Mutating a nanobody against a Rathayibacter VbhA domain protein

The target is the antitoxin VbhA domain-containing protein from Rathayibacter.

Target sequence: MSFNSRRWQVRTIVARVQATAAVGTAGLDTAARADRKLEILRIADGVDAGRVSNDEAVAAFERLAEELRPHSEGSLGSAGC

Starting nanobody, numbered sequentially along the chain: QVQLQESGGGLVQAGGSLRLSCAASGRTSSIVLVGWFRKAPGKEREFVAAISLLEDIIYYADSVKGRFAFSRDNAKNTVYLQMNSLKPEDTAVYYCVALVNLLDPGGRQEFPVYWGQGTQVTVSS

Predicted starting complex, target first:
């Protein structure tokens, strides 16, 4: 399978790396961490295949990273916003 | 709190080769992505190549794939860009860039970007 770097804009690469860092840092058990890594790979496969635009991929990676951010006690109170 | 020092730029004939180096110092264990951008006069800054240290994946811009090779020496906290088959359109200032994973005491992650000062590459026809 040939690598198609035209589909990967710099901002998309950065967003993927940020999401990967968030998964590695978050307080997740083994199964939850594996699920999040698979989600990153699924988004990346969509970019490689042309099914997911750079805008869509950045949004998805950023949403994943935000869902995994540690929260200070009493900040938002809900992860679902 | 990461410092980047580029070296290896210069003047070279078309078809020639150069190797750029970028030495990182400071909190280098926090670097998650390191790579190269270039800026030519009258053009926007252009991505060249980068390595994700978390995924161990190297990314290349289409314009340089097959001609440029990224490598690293972890013992020296240094990355290299081997530039072969150089063309006049490769003329630019090349910047080393690092993305850092910074975790605040409150558990908030931030990803600051650090830039080197740049090294000039000039390819004569």
């Amino acid at each position: 399978m040939s690598f198609n770097s035209r589909r990967w804009q710099v901002r998309t690469i950065v967003a993927r790396v940020q999401a990967t860092a968030a998964v590695g840092t978050a307080g997740l058990d083994t199964a939850a961490r594996a699920d999040r890594k698979l989600e990153i790979l699924r988004i990346a496969d969509g970019v490689d295949a042309g099914r997911v635009s750079n805008d869509e991929a950045v949004a998805a990676f950023e949403r994943l990273a935000e869902e995994l951010r540690p929260h200070s006690e009493g900040s938002l109170g809900s992860a679902g916003c | 709190q990461v410092q980047l020092q580029e070296s290896g730029g210069g003047l070279v004939q078309a078809g020639g080769s150069l190797r750029l180096s970028c030495a990182a110092s400071g909190r280098t264990s926090s670097i998650v992505l390191v790579g190269w951008f270039r800026k030519a006069p009258g053009k926007e800054r252009e991505f060249v190549a980068a390595i994700s240290l978390l995924e161990d994946i190297i990314y290349y811009a289409d314009s340089v794939k097959g001609r440029f090779a990224f490598s690293r020496d972890n013992a020296k906290n240094t990355v290299y860009l081997q530039m072969n088959s150089l063309k006049p359109e490769d003329t630019a200032v090349y910047y080393c860039v690092a993305l850092v994973n910074l975790l605040d005491p409150g558990g908030r992650q931030e990803f600051p970007v650090y830039w080197g000062q740049g090294t000039q590459v000039t390819v004569s026809s």

All structures and binding changes described here are computed predictions, and none has been confirmed by measurement.

1. The L54I/Y59G mutant is set against the parent sequence (the best design so far, here the starting nanobody), and its predicted binding is far inferior. Both positions are in CDR2. In the parent, L54 rests against target T20 and A21, while Y59 lies against target F3 and I13 and hydrogen bonds to target R16. Glycine removes that side chain and isoleucine moves a branch closer to the backbone, so either mutation could spoil the fit.

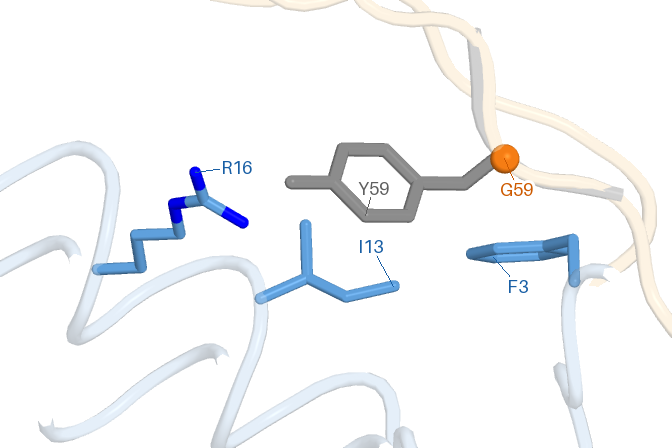
Y59G overlaid on the parent's pose near target F3, I13 and R16, with the old side chain in gray, the new residue in orange and target residues in blue. Here and below, any dashes link polar atoms that lie close in one sampled model; only those that persist from model to model count as bonds in the text.

2. Once I57Y and Y59V are made in CDR2, the binder is expected to grip the target far more loosely than the parent sequence does. Binder I57 only grazes target R16, and the mutant cannot be placed reliably. Valine is hydrophobic but lacks tyrosine's reach and hydroxyl, and a new tyrosine at 57 apparently does not compensate.

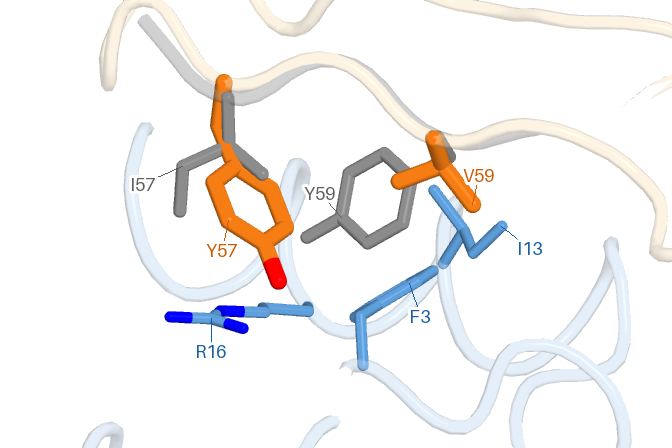
Y59V and I57Y overlaid on the parent's pose, with target F3, I13 and R16.

3. Against the parent sequence, G107L with F111N is predicted to leave the nanobody a poorer binder. In the parent's CDR3, G107 brushes target P70 and F111 covers target Q18 and A21. No dependable bound structure emerges for the mutant. A small polar amide may be a poor substitute for the ring, and leucine may restrict a loop that glycine lets bend.

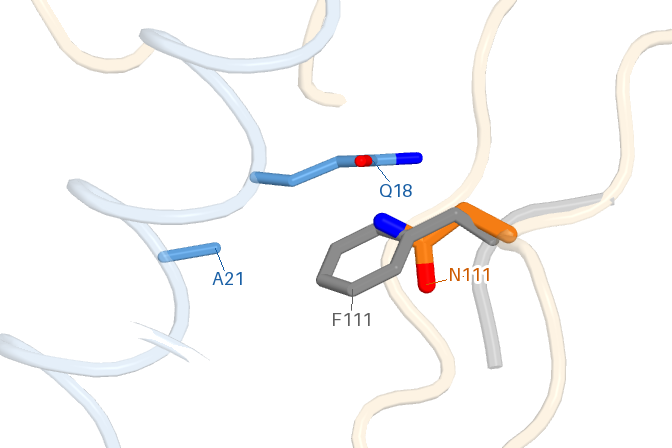
F111N overlaid on the parent's pose, with target Q18 and A21.

4. After L54W and I57K in CDR2, the binder shows a large loss in predicted affinity relative to the parent sequence. Its position on the target becomes uncertain. Tryptophan may be too bulky where leucine meets target T20 and A21, and lysine would bring a positive charge near target R16. The pair does not separate these effects.

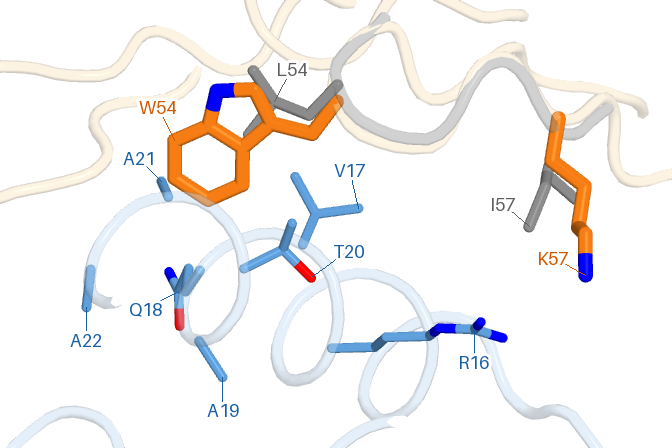
L54W and I57K overlaid on the parent's pose, along target R16 through A22.

5. The binder bearing S52I and R108E is modelled to engage the target far less tightly than the parent sequence does. In the parent, CDR2's S52 just reaches target V17, and CDR3's R108 lies against target R69 despite their like charges. Reversing that charge looks attractive on paper, yet no convincing complex results. Crowding by isoleucine at 52 is one possible cause.

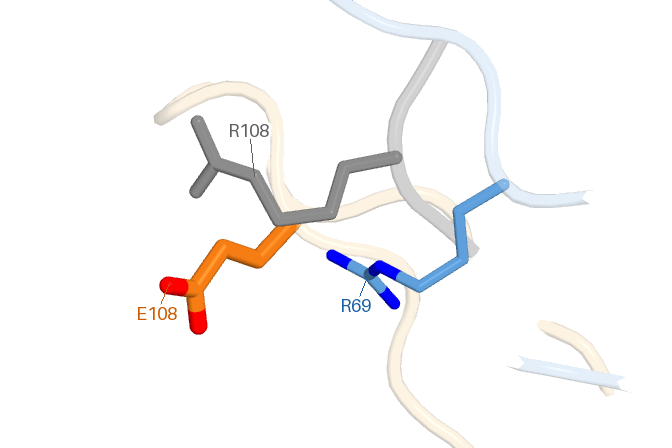
R108E overlaid on the parent's pose, with target R69.

6. The CDR3 mutant R108W/F111R is compared with the parent sequence, and its computed binding is inferior. Tryptophan removes the positive charge beside target R69, but arginine replaces the ring that covers target Q18 and A21. With no reliable placement to inspect, one can only infer that a flexible, charged side chain may suit that patch poorly.

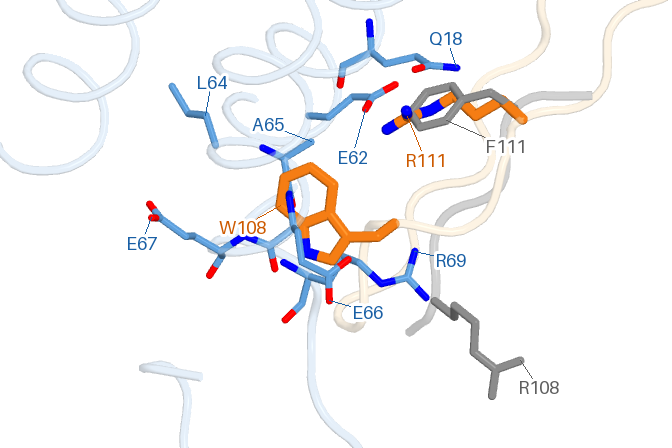
R108W and F111R overlaid on the parent's pose, with target residues including Q18, E66 and R69.

7. With S52D and I57Y in CDR2, the binder is predicted to hold the target far more loosely than the parent sequence does. The original residues make only glancing contact, with target V17 and R16 respectively, yet the mutant has no well-defined binding mode. Burying aspartate beside a valine could be costly, and tyrosine may not fit at 57.

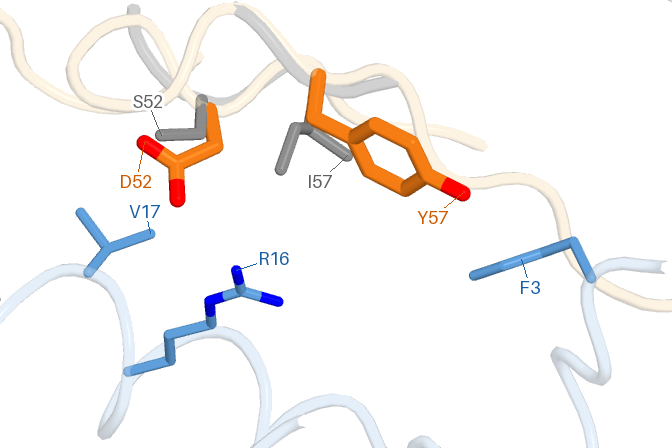
S52D and I57Y overlaid on the parent's pose, with target F3, R16 and V17.

8. Relative to the parent sequence, L33H with Y59V is predicted to make a poorer binder. CDR1's L33 normally sits against target V17, a hydrophobic pairing that the more polar histidine probably weakens. Valine at 59 also cannot supply tyrosine's hydrogen bond to target R16. The mutant's own contacts are too uncertain to read.

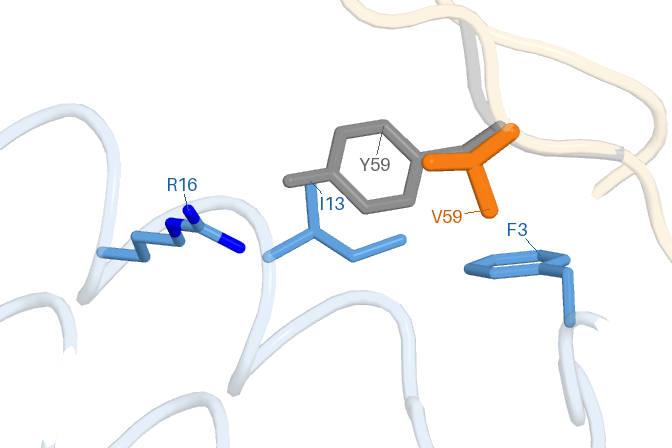
Y59V overlaid on the parent's pose, with target F3, I13 and R16.

9. After Y59E in CDR2 and R108S in CDR3, expected affinity falls far below that of the parent sequence. In principle, glutamate could pair with target R16 and serine could relieve repulsion from target R69, but no trustworthy complex supports either idea. A carboxylate is probably a poor replacement for a ring against target F3 and I13.

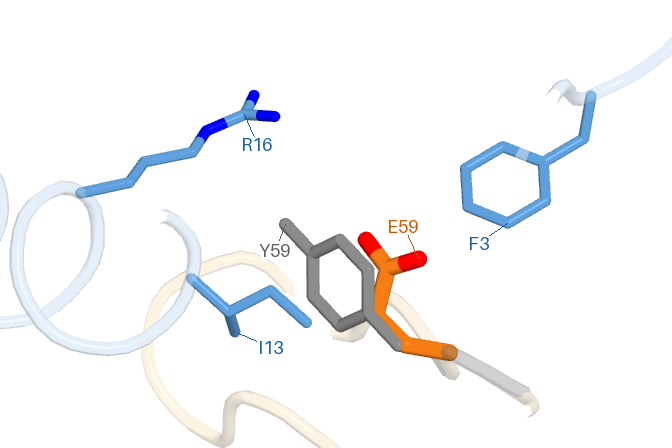
Y59E overlaid on the parent's pose, with target F3, I13 and R16.

10. The binder bearing V32I in CDR1 and N101L in CDR3 is predicted to engage the target far more tightly than the parent sequence does. I32 keeps valine's contact with target V17, and L101, like asparagine, only skims target A21 and T25. Elsewhere, binder R108 loses its like-charge contact with target R69. Extra hydrophobic surface and reduced repulsion may both help, though the contacts hardly explain so large a gain, and neither mutation can be credited alone. Both are carried forward into the new parent sequence.

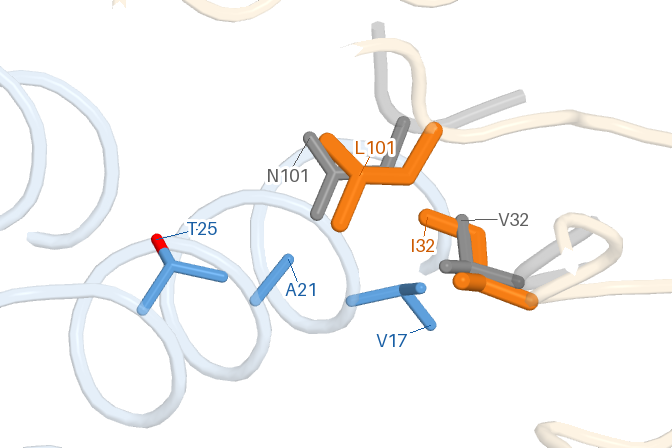
V32I and N101L with target V17, A21 and T25.

11. The Q109G mutant is set against this new parent sequence, and its predicted binding is inferior. In CDR3, Q109 hydrogen bonds to target T25 and to the backbone of target A21. Glycine gives up those bonds and merely brushes target R69. The cost could come from the missing side chain or from a floppier loop.

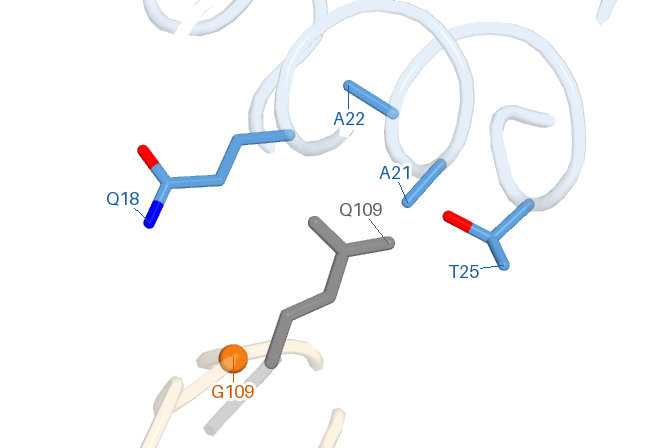
Q109G with target Q18, A21, A22 and T25.

12. Once L99F is made in CDR3, the binder is expected to grip the target far more loosely than the parent sequence does. Leucine lightly touches target V14 and V17, whereas phenylalanine sits firmly against V14, so the contacts alone do not explain the loss. Perhaps the larger ring crowds the helix face or distorts the loop.

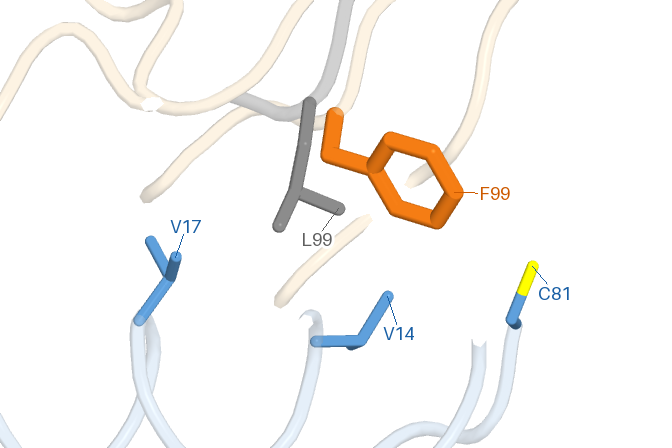
L99F with target V14, V17 and C81.

13. Against the parent sequence, L101D is predicted to leave the nanobody a far poorer binder. This CDR3 leucine makes only light contact with target A21 and T25, yet changing it alone leaves no credible bound arrangement. The likely problem is that aspartate must shed water beside the target's methyl groups, and neither residue offers a countercharge.

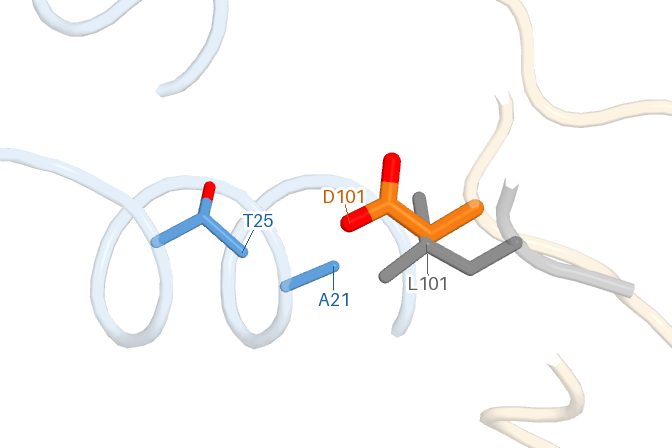
L101D with target A21 and T25.

14. After Y59L in CDR2, the binder shows a large loss in computed affinity relative to the parent sequence. In this parent, Y59 nestles against target W8 and I13 and still hydrogen bonds to target R16, while the mutant cannot be placed with confidence. This single mutation suggests that hydrophobicity is not enough, and that the ring, the hydroxyl or both matter.

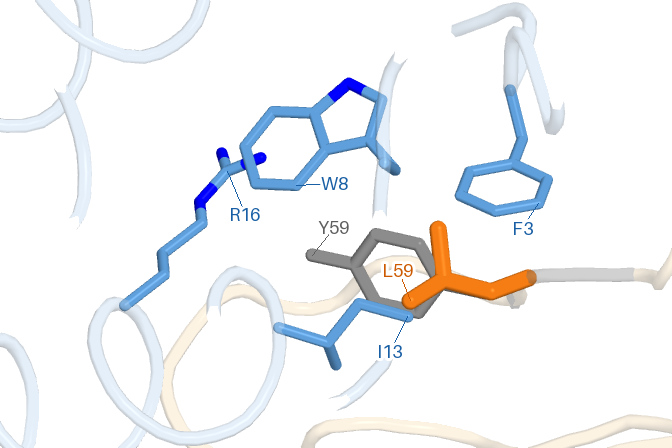
Y59L overlaid on the parent's pose, with target F3, W8, I13 and R16.

15. The binder bearing Q109P is modelled to engage the target more tightly than the parent sequence does. Proline loses glutamine's hydrogen bonds to target A21 and T25 and makes no lasting contact of its own, but binder L101 now settles against target A21. Since glycine loses the same bonds with the opposite result, the likely difference is backbone shape: proline may hold CDR3 in a conformation that seats L101. Q109P joins the parent sequence.

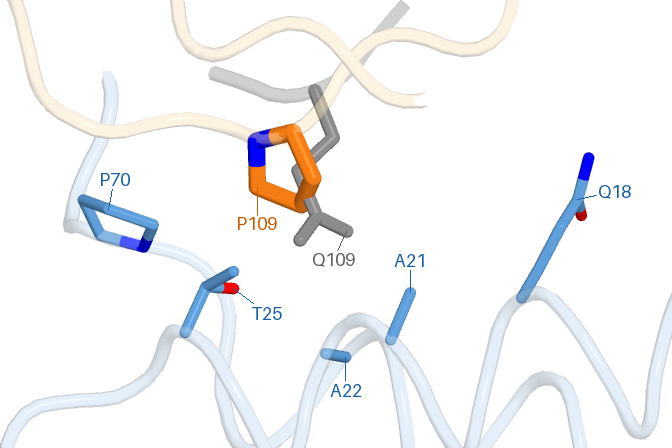
Q109P with target Q18, A21, A22, T25 and P70.

16. The CDR3 mutant L101R/L103E is compared with the updated parent sequence, and its predicted binding is far inferior. In the parent, L101 rests on target A21 and L103 on target T25. The mutant has no clear docking position, plausibly because charged side chains suit this small, uncharged patch poorly.

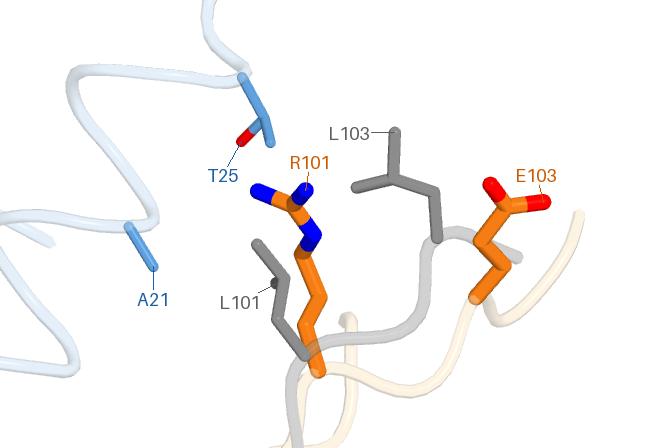
L101R and L103E with target A21 and T25.

17. With E55Q and Y59F in CDR2, the binder is expected to hold the target far more loosely than the parent sequence does. Binder E55 lies against target R16 and T20, forming a salt bridge with the first and a hydrogen bond with the second. Glutamine removes the charge, and phenylalanine removes the Y59 hydroxyl that can bond to the same arginine. Shapes change little, yet the complex becomes uncertain, which suggests that the polar network around target R16 matters. Each mutation's share is unknown.

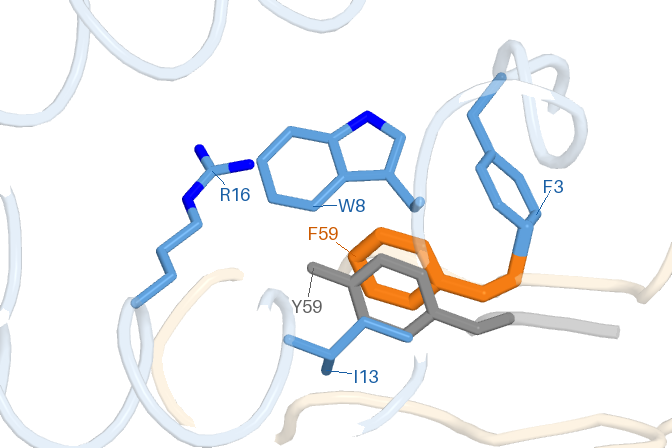
Y59F with target F3, W8, I13 and R16.

18. Relative to the parent sequence, Y59R is predicted to make a far poorer binder. No reliable structure results. Arginine is long and can hydrogen bond, but it would put a positive charge beside target R16 and probably fits target W8 and I13 less well than an aromatic ring.

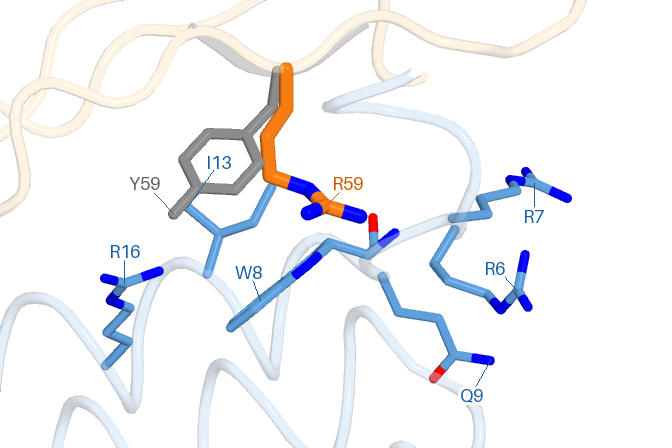
Y59R overlaid on the parent's pose, with target residues including W8, I13 and R16.

19. After G106M and G107V in CDR3, the binder shows a loss in predicted affinity relative to the parent sequence. Both glycines skim target P70, whereas M106 finds no stable partner and V107 only grazes target H71. Binder L101 and F111 also lose their packing against target A21, suggesting that the larger residues reshape the loop at the expense of contacts elsewhere.

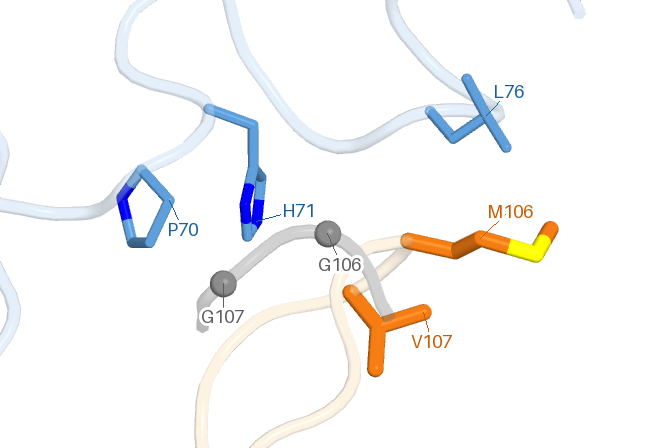
G106M and G107V with target P70, H71 and L76.

The best design overall is mutant 15, which carries V32I, N101L and Q109P. It is predicted to bind far better than the starting nanobody, and its interface is modelled with confidence.

Final sequence: QVQLQESGGGLVQAGGSLRLSCAASGRTSSIILVGWFRKAPGKEREFVAAISLLEDIIYYADSVKGRFAFSRDNAKNTVYLQMNSLKPEDTAVYYCVALVLLLDPGGRPEFPVYWGQGTQVTVSS

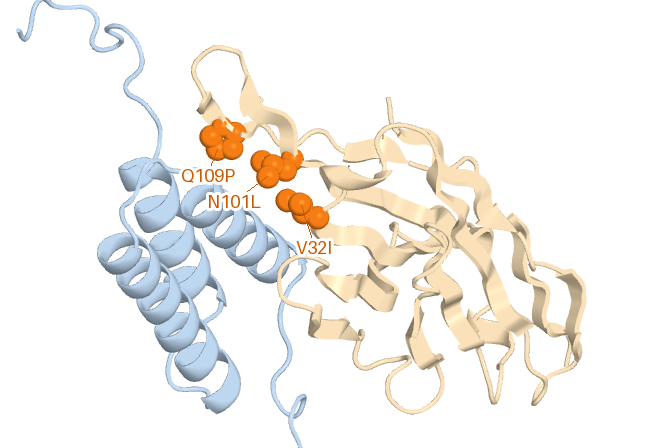
The whole final complex, with the target in pale blue, the binder in pale orange and the side chains that differ from the start as orange spheres.

The predictions favor a binder that covers the target's helical surface from V10 to T25 with well-fitted hydrophobic side chains. Framework F37 and F47 cover target V10, with F47 also reaching I13. In CDR1, I32 meets target V17, and L33 spans target I13, V14 and V17. CDR2's L54 covers target T20 and A21. In CDR3, L101 sits on target A21, L103 on target T25 and F111 on target Q18 and A21, while R108 adds a contact with target loop residue P70.

The main polar anchor appears to be target R16. The favored arrangement has an acidic side chain at binder position 55 and tyrosine at 59, which combines a hydrogen bond to that arginine with packing against target W8 and I13. Every mutant that replaces Y59 is predicted to bind worse, although only leucine and arginine are tested alone. CDR3 shape seems to count as well, with proline favored at 109 and the glycines at 106 and 107 best retained.

The predictions argue against charge at binder position 101, a larger ring at 99 and glycine at 109. With less certainty, because the evidence comes from paired mutations, they also disfavor polar or charged replacements at 33, 103 and 111, and added bulk or charge at 52, 54 and 57.